Fitting a nanobody to a stress-response A/B barrel protein

This site posed a mixed chemical problem. Acidic and basic side chains lay close together on its helices, so a charge that complemented one could repel its neighbor, while nonpolar residues and a strand backbone nearby offered packing and hydrogen bonds. The target was a stress-response A/B barrel domain-containing protein from Actinomycetes, and the binder was a nanobody. Every structure and binding effect described here was predicted by computation, with nothing measured in the laboratory.

Target sequence: MLRHVVLMNWNHELSVEEAAEVKRVLDDLGAQSPDVVAFSHGPDVGVRANGSDYALVADFDNADGWKAYSKHPAHDVVRGVMGKIVSDQAIVQFQIADSIAGSQ

Starting nanobody: QLQLVESGGGLVQPGGSLRLSCEASGFTFSDYDMAWYRQAPGKQRELVAFISSYGVTDYADSVKGRFTISRDNAKNTVYLQMNSLRPEDTAIYYCAKGDEDSLNFLPSYWGKGTPVTVSS

Predicted complex (target, then binder):
């Protein structure tokens, strides 16, 4: 399987309303993306210093699944919202075992 | 070669209007989200307006109701209609191309920018 990881930093301290909108649009993205095998995201929990502000992890069967996902119209709202608040990102993709329940 | 060429900036009085254009080349324009950003002196670059490849739009709160983003896929061009301009709209305006990866929320390419000055 292909695991896609996004680490993000905000360009300001988010208000409660802004944080709720981030959660909503990313939750909707995960729910509307049929090519995604697993999708999770959340803010840094603050246990260690100097962490990034937010993480998103998406799993795909393969690179073709990621390509189909990358063209999906469900991103239209997300890019507009996230583009207002993200100051920088780091992205990495790596292979993981097909050990997730219900797969071979 | 990928290019984004902005035009239409200039000096305008408060309450005036400008229309910015951005002509794109070197990629399949209709497949990508496009945006306008701006940067005022001493400030960070900020998103002004966004338009998806499917035509869905979003705006910064400071420009809603005054600015309109649009695109013409036949001309590989994105536009920003700026009405009711205010001195705080003074900035360099950048055309930006969305990344192929929809989880990369930052633009993958930037134009050189077109300056807009709103002053009496």
């Amino acid at each position: 399987m292909l695991r896609h990881v996004v680490l993000m930093n905000w360009n300001h301290e988010l208000s409660v309303e802004e944080a709720a909108e981030v959660k909503r649009v990313l939750d909707d993205l995960g729910a509307q993306s049929p090519d995604v095998v697993a999708f999770s995201h959340g803010p840094d929990v603050g246990v260690r210093a100097n962490g990034s502000d937010y993480a998103l992890v998406a799993d795909f069967d393969n690179a073709d699944g990621w390509k189909a996902y990358s063209k999906h119209p469900a991103h239209d709202v997300v890019r507009g919202v996230m583009g207002k608040i993200v100051s920088d990102q780091a992205i990495v993709q790596f292979q993981i075992a097909d050990s997730i329940a219900g797969s071979q | 070669q990928l290019q984004l060429v902005e035009s239409g900036g200039g000096l305008v009085q408060p309450g005036g209007s400008l229309r910015l254009s951005c002509e794109a080349s070197g990629f399949t324009f209709s497949d990508y989200d496009m945006a306008w950003y701006r940067q005022a002196p001493g400030k960070q670059r900020e998103l002004v307006a966004f338009i998806s490849s499917y035509g869905v739009t979003d705006y910064a709160d400071s420009v809603k109701g005054r600015f309109t983003i649009s695109r013409d896929n036949a001309k590989n061009t994105v536009y920003l209609q700026m009405n009711s301009l205010r001195p705080e709209d003074t900035a360099i305006y950048y055309c930006a191309k969305g990344d192929e990866d929809s989880l990369n929320f930052l633009p993958s390419y930037w134009g050189k920018g077109t300056p807009v000055t709103v002053s009496s």

Residues are numbered sequentially along each chain, without an antibody numbering scheme. Of the nanobody's three binding loops, CDR1 and CDR2 faced the target helix carrying Asp76, Arg79 and Lys84, helped by framework residues. CDR3 reached from the helices to the strand around target Gln89. Each mutant was made from, and compared with, the working design, meaning the highest-ranked sequence up to that point.

Mutating Asn104 to Pro in CDR3 made the design rank far lower. The asparagine had rested against target Ile91, and the mutant could not be placed reliably. Proline restricts the backbone, which may have disturbed binder residues 103, 105 and 106, all joined to target Gln89 by backbone hydrogen bonds.

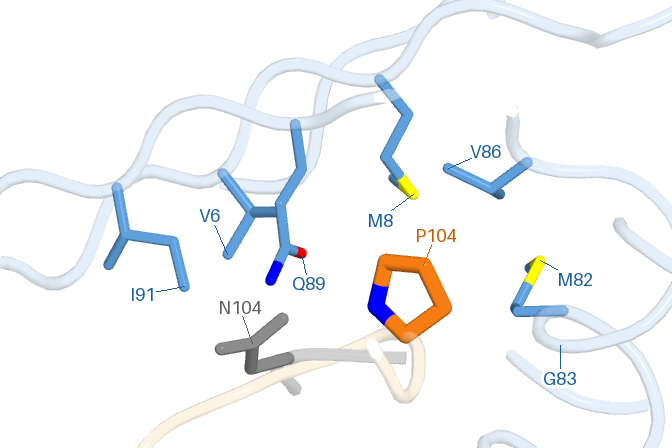
Asn104 to Pro is shown near target Met82, Gln89 and Ile91, with the old side chain gray, the new one orange and target residues blue. The close-ups each come from a single predicted structure, whose polar contacts are dashed; the description keeps to bonds found in a majority of the models.

Asp33 to Glu in CDR1, together with Phe105 to Met in CDR3, was computed to be strongly unfavorable. The aspartate had formed a salt bridge with target Arg79, while the phenylalanine lay among target Met8, Val78, Arg79, Met82 and Gln89. No dependable complex emerged, so the longer acid, the lost ring or both could have been responsible.

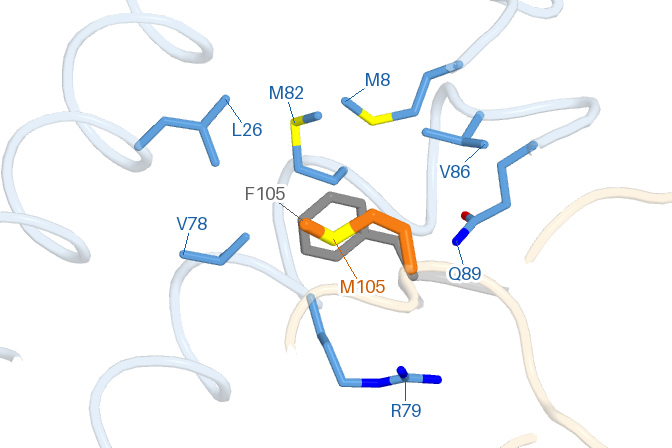
Phe105 to Met is shown among target Met8, Val78, Arg79 and Met82.

With Ser102 to Thr and Leu106 to Ala, both in CDR3, the modelled interface deteriorated sharply. The serine had hydrogen-bonded to target His75, and the leucine had covered target Val86 and Asp88. Threonine adds a branch and alanine removes most of a nonpolar side chain, but their effects were inseparable, and the mutant's position was uncertain.

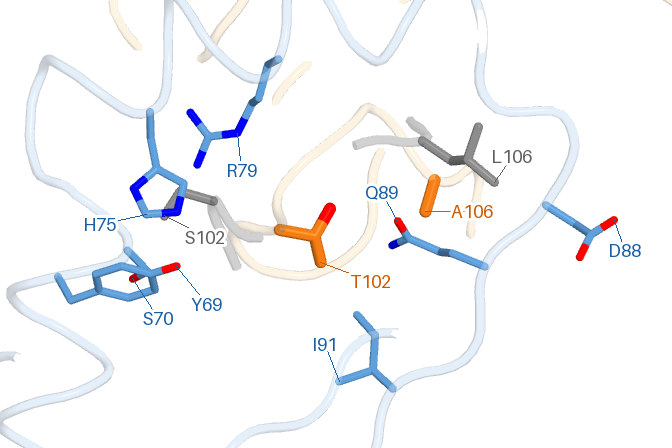
Ser102 to Thr and Leu106 to Ala appear with target Ser70, His75, Asp88 and Gln89.

Another CDR3 pair, Glu100 to Tyr and Leu106 to Met, ranked far lower. The glutamate had only grazed target Ser70 and Arg79, whereas the leucine made real packing contacts. The mutant traded a charge for a ring and a branched chain for a flexible one. Without a trustworthy structure, neither trade could be singled out.

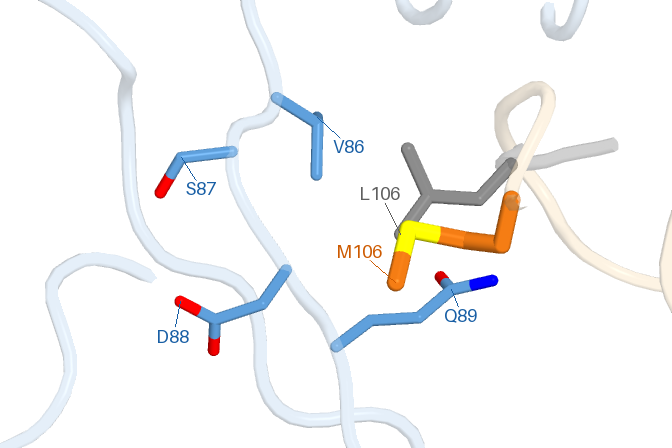
Leu106 to Met is drawn beside target Val86, Ser87, Asp88 and Gln89.

Tyr59 to Gly in CDR2 was predicted to be harmful. The tyrosine's link to target Lys84 was a backbone hydrogen bond, which glycine could in principle retain, yet the binding geometry became unclear. The ring may have helped hold this part of the nanobody in shape.

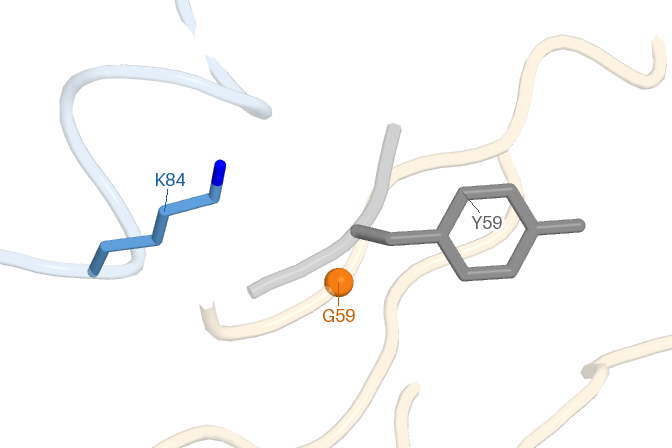
Tyr59 to Gly is shown with target Lys84.

Changing Asp99 to Trp in CDR3 was computed to be highly unfavorable. Asp99 had shared a backbone hydrogen bond with target Arg79, and the mutant had no well-defined placement. A bulky neutral ring probably suited the space beside that arginine less well than a small acid did.

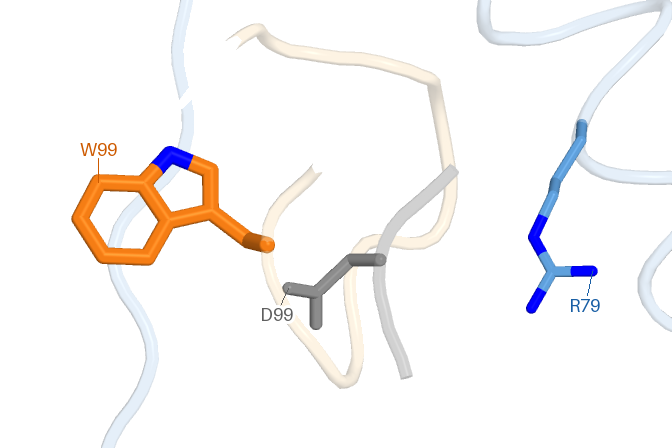
Asp99 to Trp is shown with target Arg79.

The CDR2 mutant Ser52 to Phe ranked lower. Serine had sat against target Asp76 and hydrogen-bonded to it. Phenylalanine has no hydroxyl and needs much more room, a plausible explanation, although its own contacts could not be established.

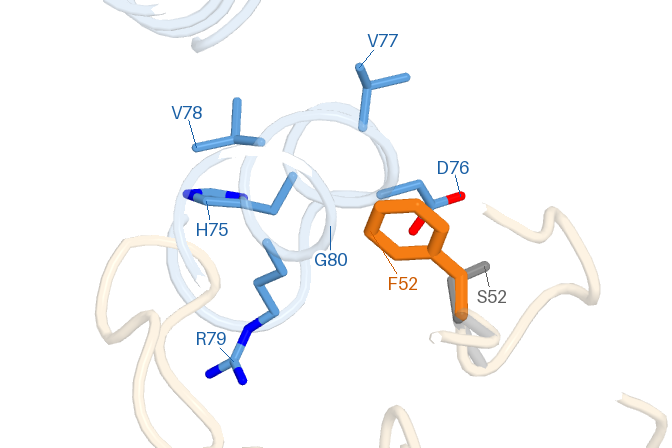
Ser52 to Phe is laid onto the earlier design's pose, near target Asp76, Arg79 and Gly80.

Leu106 to Asn, made alone, was predicted to be very harmful. A polar amide replaced the hydrocarbon that had lain against target Val86 and Asp88, and no convincing arrangement followed. This suggested that leucine's nonpolar shape mattered, consistent with the double mutants carrying alanine or methionine here.

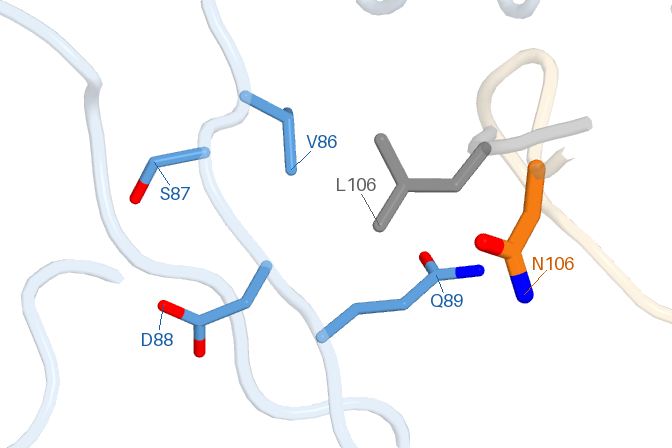
Leu106 to Asn appears alongside target Val86, Asp88 and Gln89.

When Ser102 to Tyr was combined with Asn104 to Tyr, the modelled interface deteriorated greatly. The original small residues had touched target Ser70 and His75, and target Ile91, respectively. Two added rings may have crowded CDR3, but the complex was too uncertain to show this. The starting sequence remained the working design.

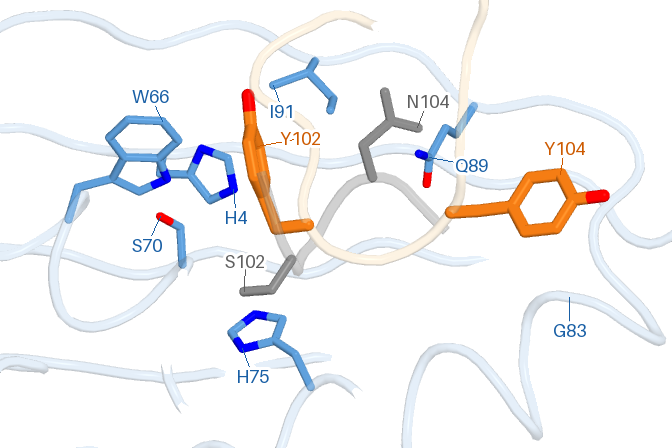
Ser102 to Tyr and Asn104 to Tyr are drawn with target Trp66, Ser70, His75 and Ile91.

Ser102 to Glu ranked far higher and became the working design. The serine's hydrogen bond to target His75 disappeared, and glutamate only brushed target Ser70, Lys71 and Arg79. Elsewhere, binder Val56 gained packing against target Val77, as did binder Leu103 against target Trp66, while binder Asp58 came near the like-charged target Glu21. The binder also lost the contacts of Tyr54 with target Pro73 and of Asp101 with target Trp66, and the backbone bond between Asp99 and target Arg79. An acid near two basic residues may have helped, as may the repacking, but the contacts did not clearly explain so large a gain.

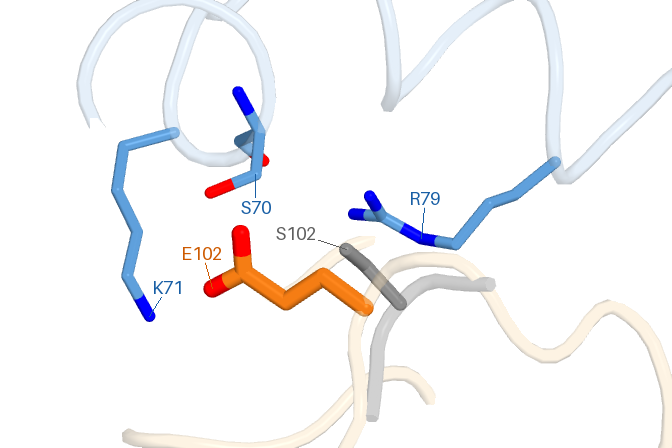
Ser102 to Glu is shown near target Ser70, Lys71 and Arg79, with the old binder laid onto the new pose.

On this Glu102 background, Asn104 to Pro was computed to be strongly unfavorable. The asparagine now made only glancing contact with target Arg79 and Gln89, yet replacing it left the complex poorly defined. That pointed toward loop geometry as the cause, since there was little packing to lose.

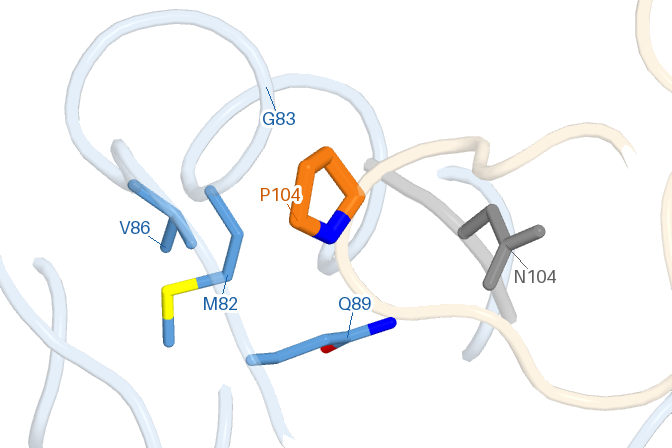
Asn104 to Pro appears near target Met82, Gly83, Val86 and Gln89.

Val56 to Lys in CDR2, paired with Glu102 to Asp, ranked much lower. Valine had nestled against target Asp76 and Val77, and the glutamate had lightly touched the target. Lysine put a long charged chain in a compact packing position, while aspartate kept the charge with less reach. With no reliable placement, either remained a possible cause.

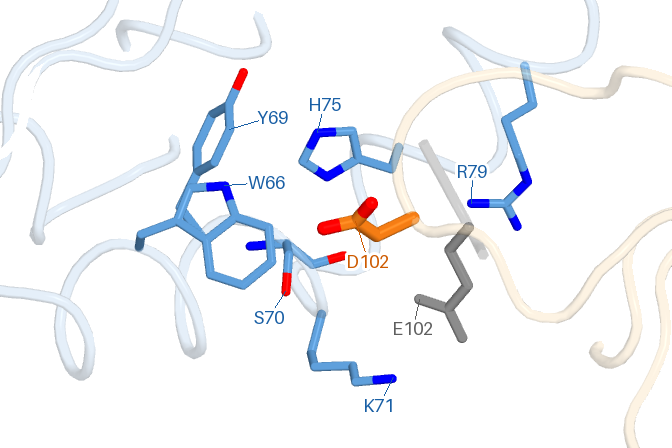
Glu102 to Asp is laid onto the earlier design's pose, near target Ser70, Lys71, His75 and Arg79.

The mutation Glu100 to Gly was predicted to be very harmful. This CDR3 glutamate had no persistent partner on the target, and the mutant's orientation was unresolved, so direct contacts offered no explanation. Glycine may have loosened the loop, or the negative charge may have mattered at a distance.

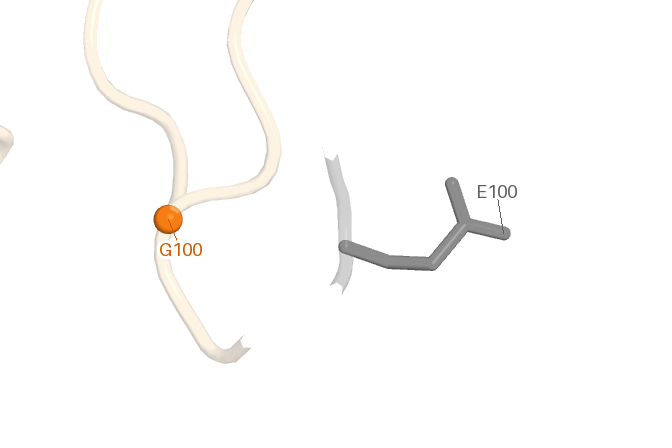
Glu100 to Gly is shown with no target residue close enough to be drawn.

After Ser52 to Thr, the modelled interface deteriorated severely. Threonine retained a hydroxyl like the one serine offered target Asp76, but no credible bound arrangement was found. Taken with the phenylalanine mutant, this suggested a position with little room for even an extra methyl group.

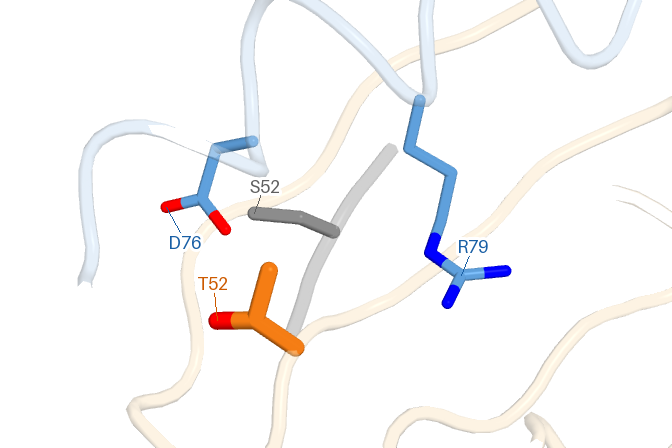
Ser52 to Thr is drawn beside target Asp76 and Arg79.

Tyr54 to Gly in CDR2 was predicted to be helpful and joined Glu102 in the working design. The tyrosine had already lost its packing against target Pro73, and both it and glycine merely skimmed target Asp76. Removing an underused ring may have eased the loop's fit, though no new contact accounted for the gain.

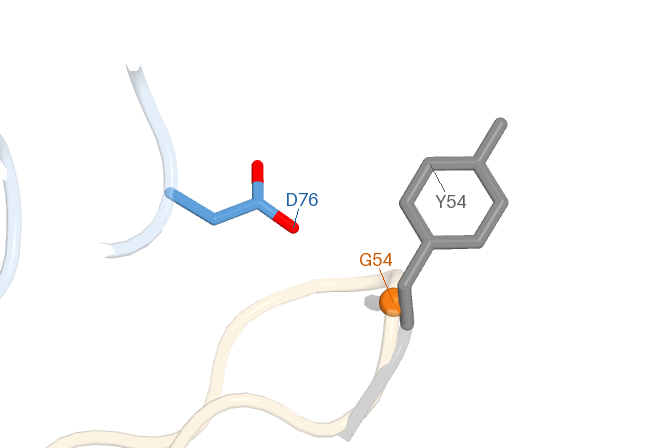
Tyr54 to Gly is shown with target Asp76.

With Gly54 and Glu102 in place, Asn104 to Pro ranked far lower. Asparagine had scarcely reached target Gln89, whereas proline packed against target Met82, Val86 and Gln89, and the nanobody shifted. Binder Asp58 and Tyr59 gained hydrogen bonds to target Val81 and Lys84, respectively, and binder Asp101 formed a salt bridge with target Lys71. Asp58 also moved away from target Glu21 and stopped packing against target Lys84, while binder Leu103 lost target Trp66. The new contacts apparently could not repay the lost packing or the constrained backbone.

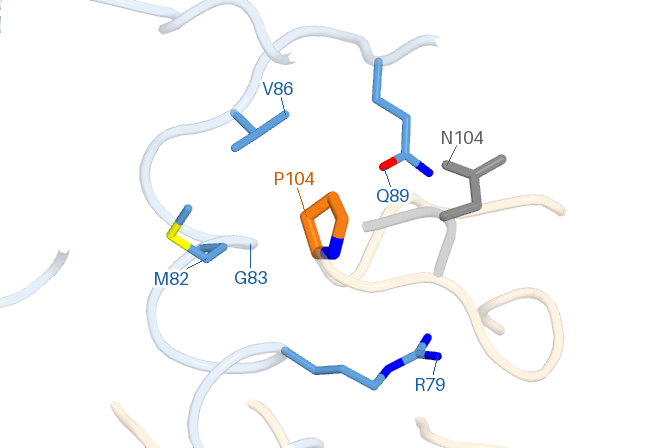
Asn104 to Pro is shown near target Met82, Val86 and Gln89, with the old binder laid onto the new pose.

The CDR2 pair Phe50 to Tyr and Tyr59 to Phe was computed to be highly unfavorable. Phe50 had lain over target Arg79 and Gly80, while Tyr59 hardly met target Lys84. One ring gained a hydroxyl and the other lost one. A hydroxyl on the packed ring might have been hard to accommodate, but the mutations were not separated and the mutant's fit was indeterminate.

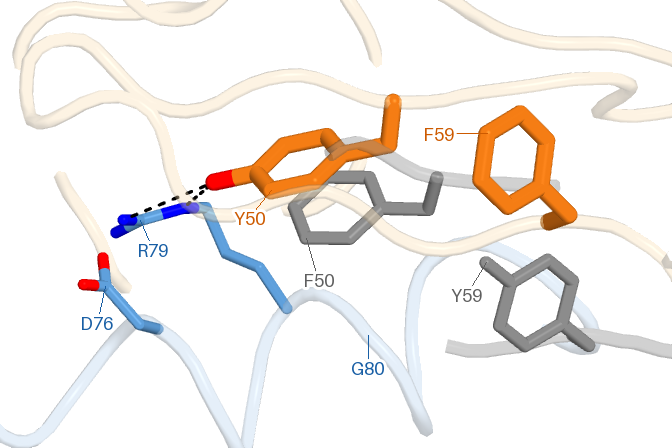
Phe50 to Tyr and Tyr59 to Phe appear with target Asp76, Arg79 and Gly80.

With Gly54 to Arg and Phe105 to Ile, the modelled interface improved, and both mutations were kept. Where glycine had made almost no contact, arginine packed against target Pro73 and Asp76 and formed a salt bridge with the latter, despite approaching the like-charged target Arg79. Isoleucine gave up the ring's contacts with target Met8, Val78 and Arg79 but retained Met82, Val86 and Gln89, including the backbone hydrogen bond. Binder Glu102 also gained a backbone hydrogen bond with target Arg79. The salt bridge was an appealing explanation, but neither mutation was tested alone.

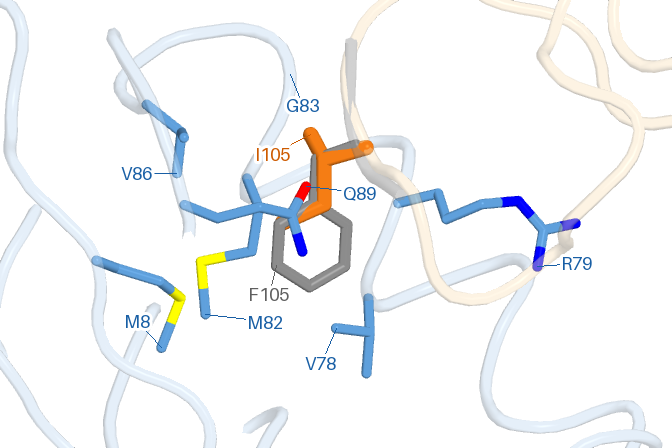
Phe105 to Ile is shown among target Met8, Val78, Arg79, Met82, Val86 and Gln89.

The best design overall carried Arg54, Glu102 and Ile105. It ranked far higher than the starting nanobody, and its interface was predicted with confidence.

Final nanobody: QLQLVESGGGLVQPGGSLRLSCEASGFTFSDYDMAWYRQAPGKQRELVAFISSRGVTDYADSVKGRFTISRDNAKNTVYLQMNSLRPEDTAIYYCAKGDEDELNILPSYWGKGTPVTVSS

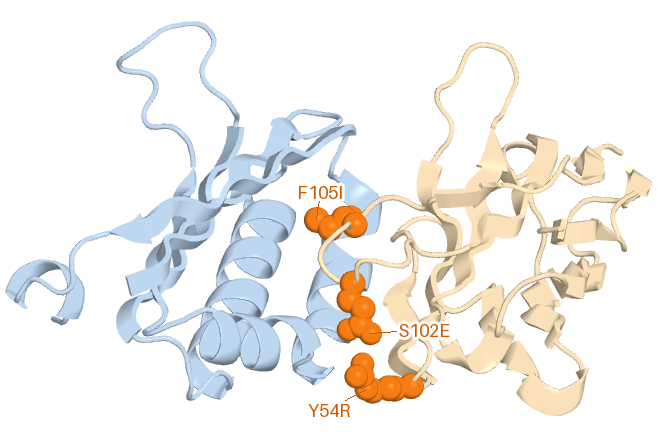
The whole final complex is shown with the target pale blue, the binder pale orange and the side chains that differ from the start as orange spheres.

Along the target's helix, the predictions favored a small hydrogen-bonding serine at binder position 52, facing target Asp76, and complementary charges around it. In the best design, binder Arg54, Asp33 and Asp58 paired with target Asp76, Arg79 and Lys84, respectively, while binder Leu47, Phe50 and Val56 supplied nonpolar packing. Those roles rested on modelled contacts, since no single mutation isolated them.

In CDR3, the predictions favored glutamate over serine at 102, with nonpolar residues at 103 and 105 that packed against the target and kept backbone hydrogen bonds to its Gln89. An aromatic ring was not required at 105, at least alongside Arg54. They disfavored proline at 104 on every background tried, larger residues at 52, tryptophan at 99, asparagine at 106 and glycine at 59 or 100. The preferred binder matched the helix's charges, stayed small at position 52, and kept the residues that seemed to shape its loops even where they hardly touched the target.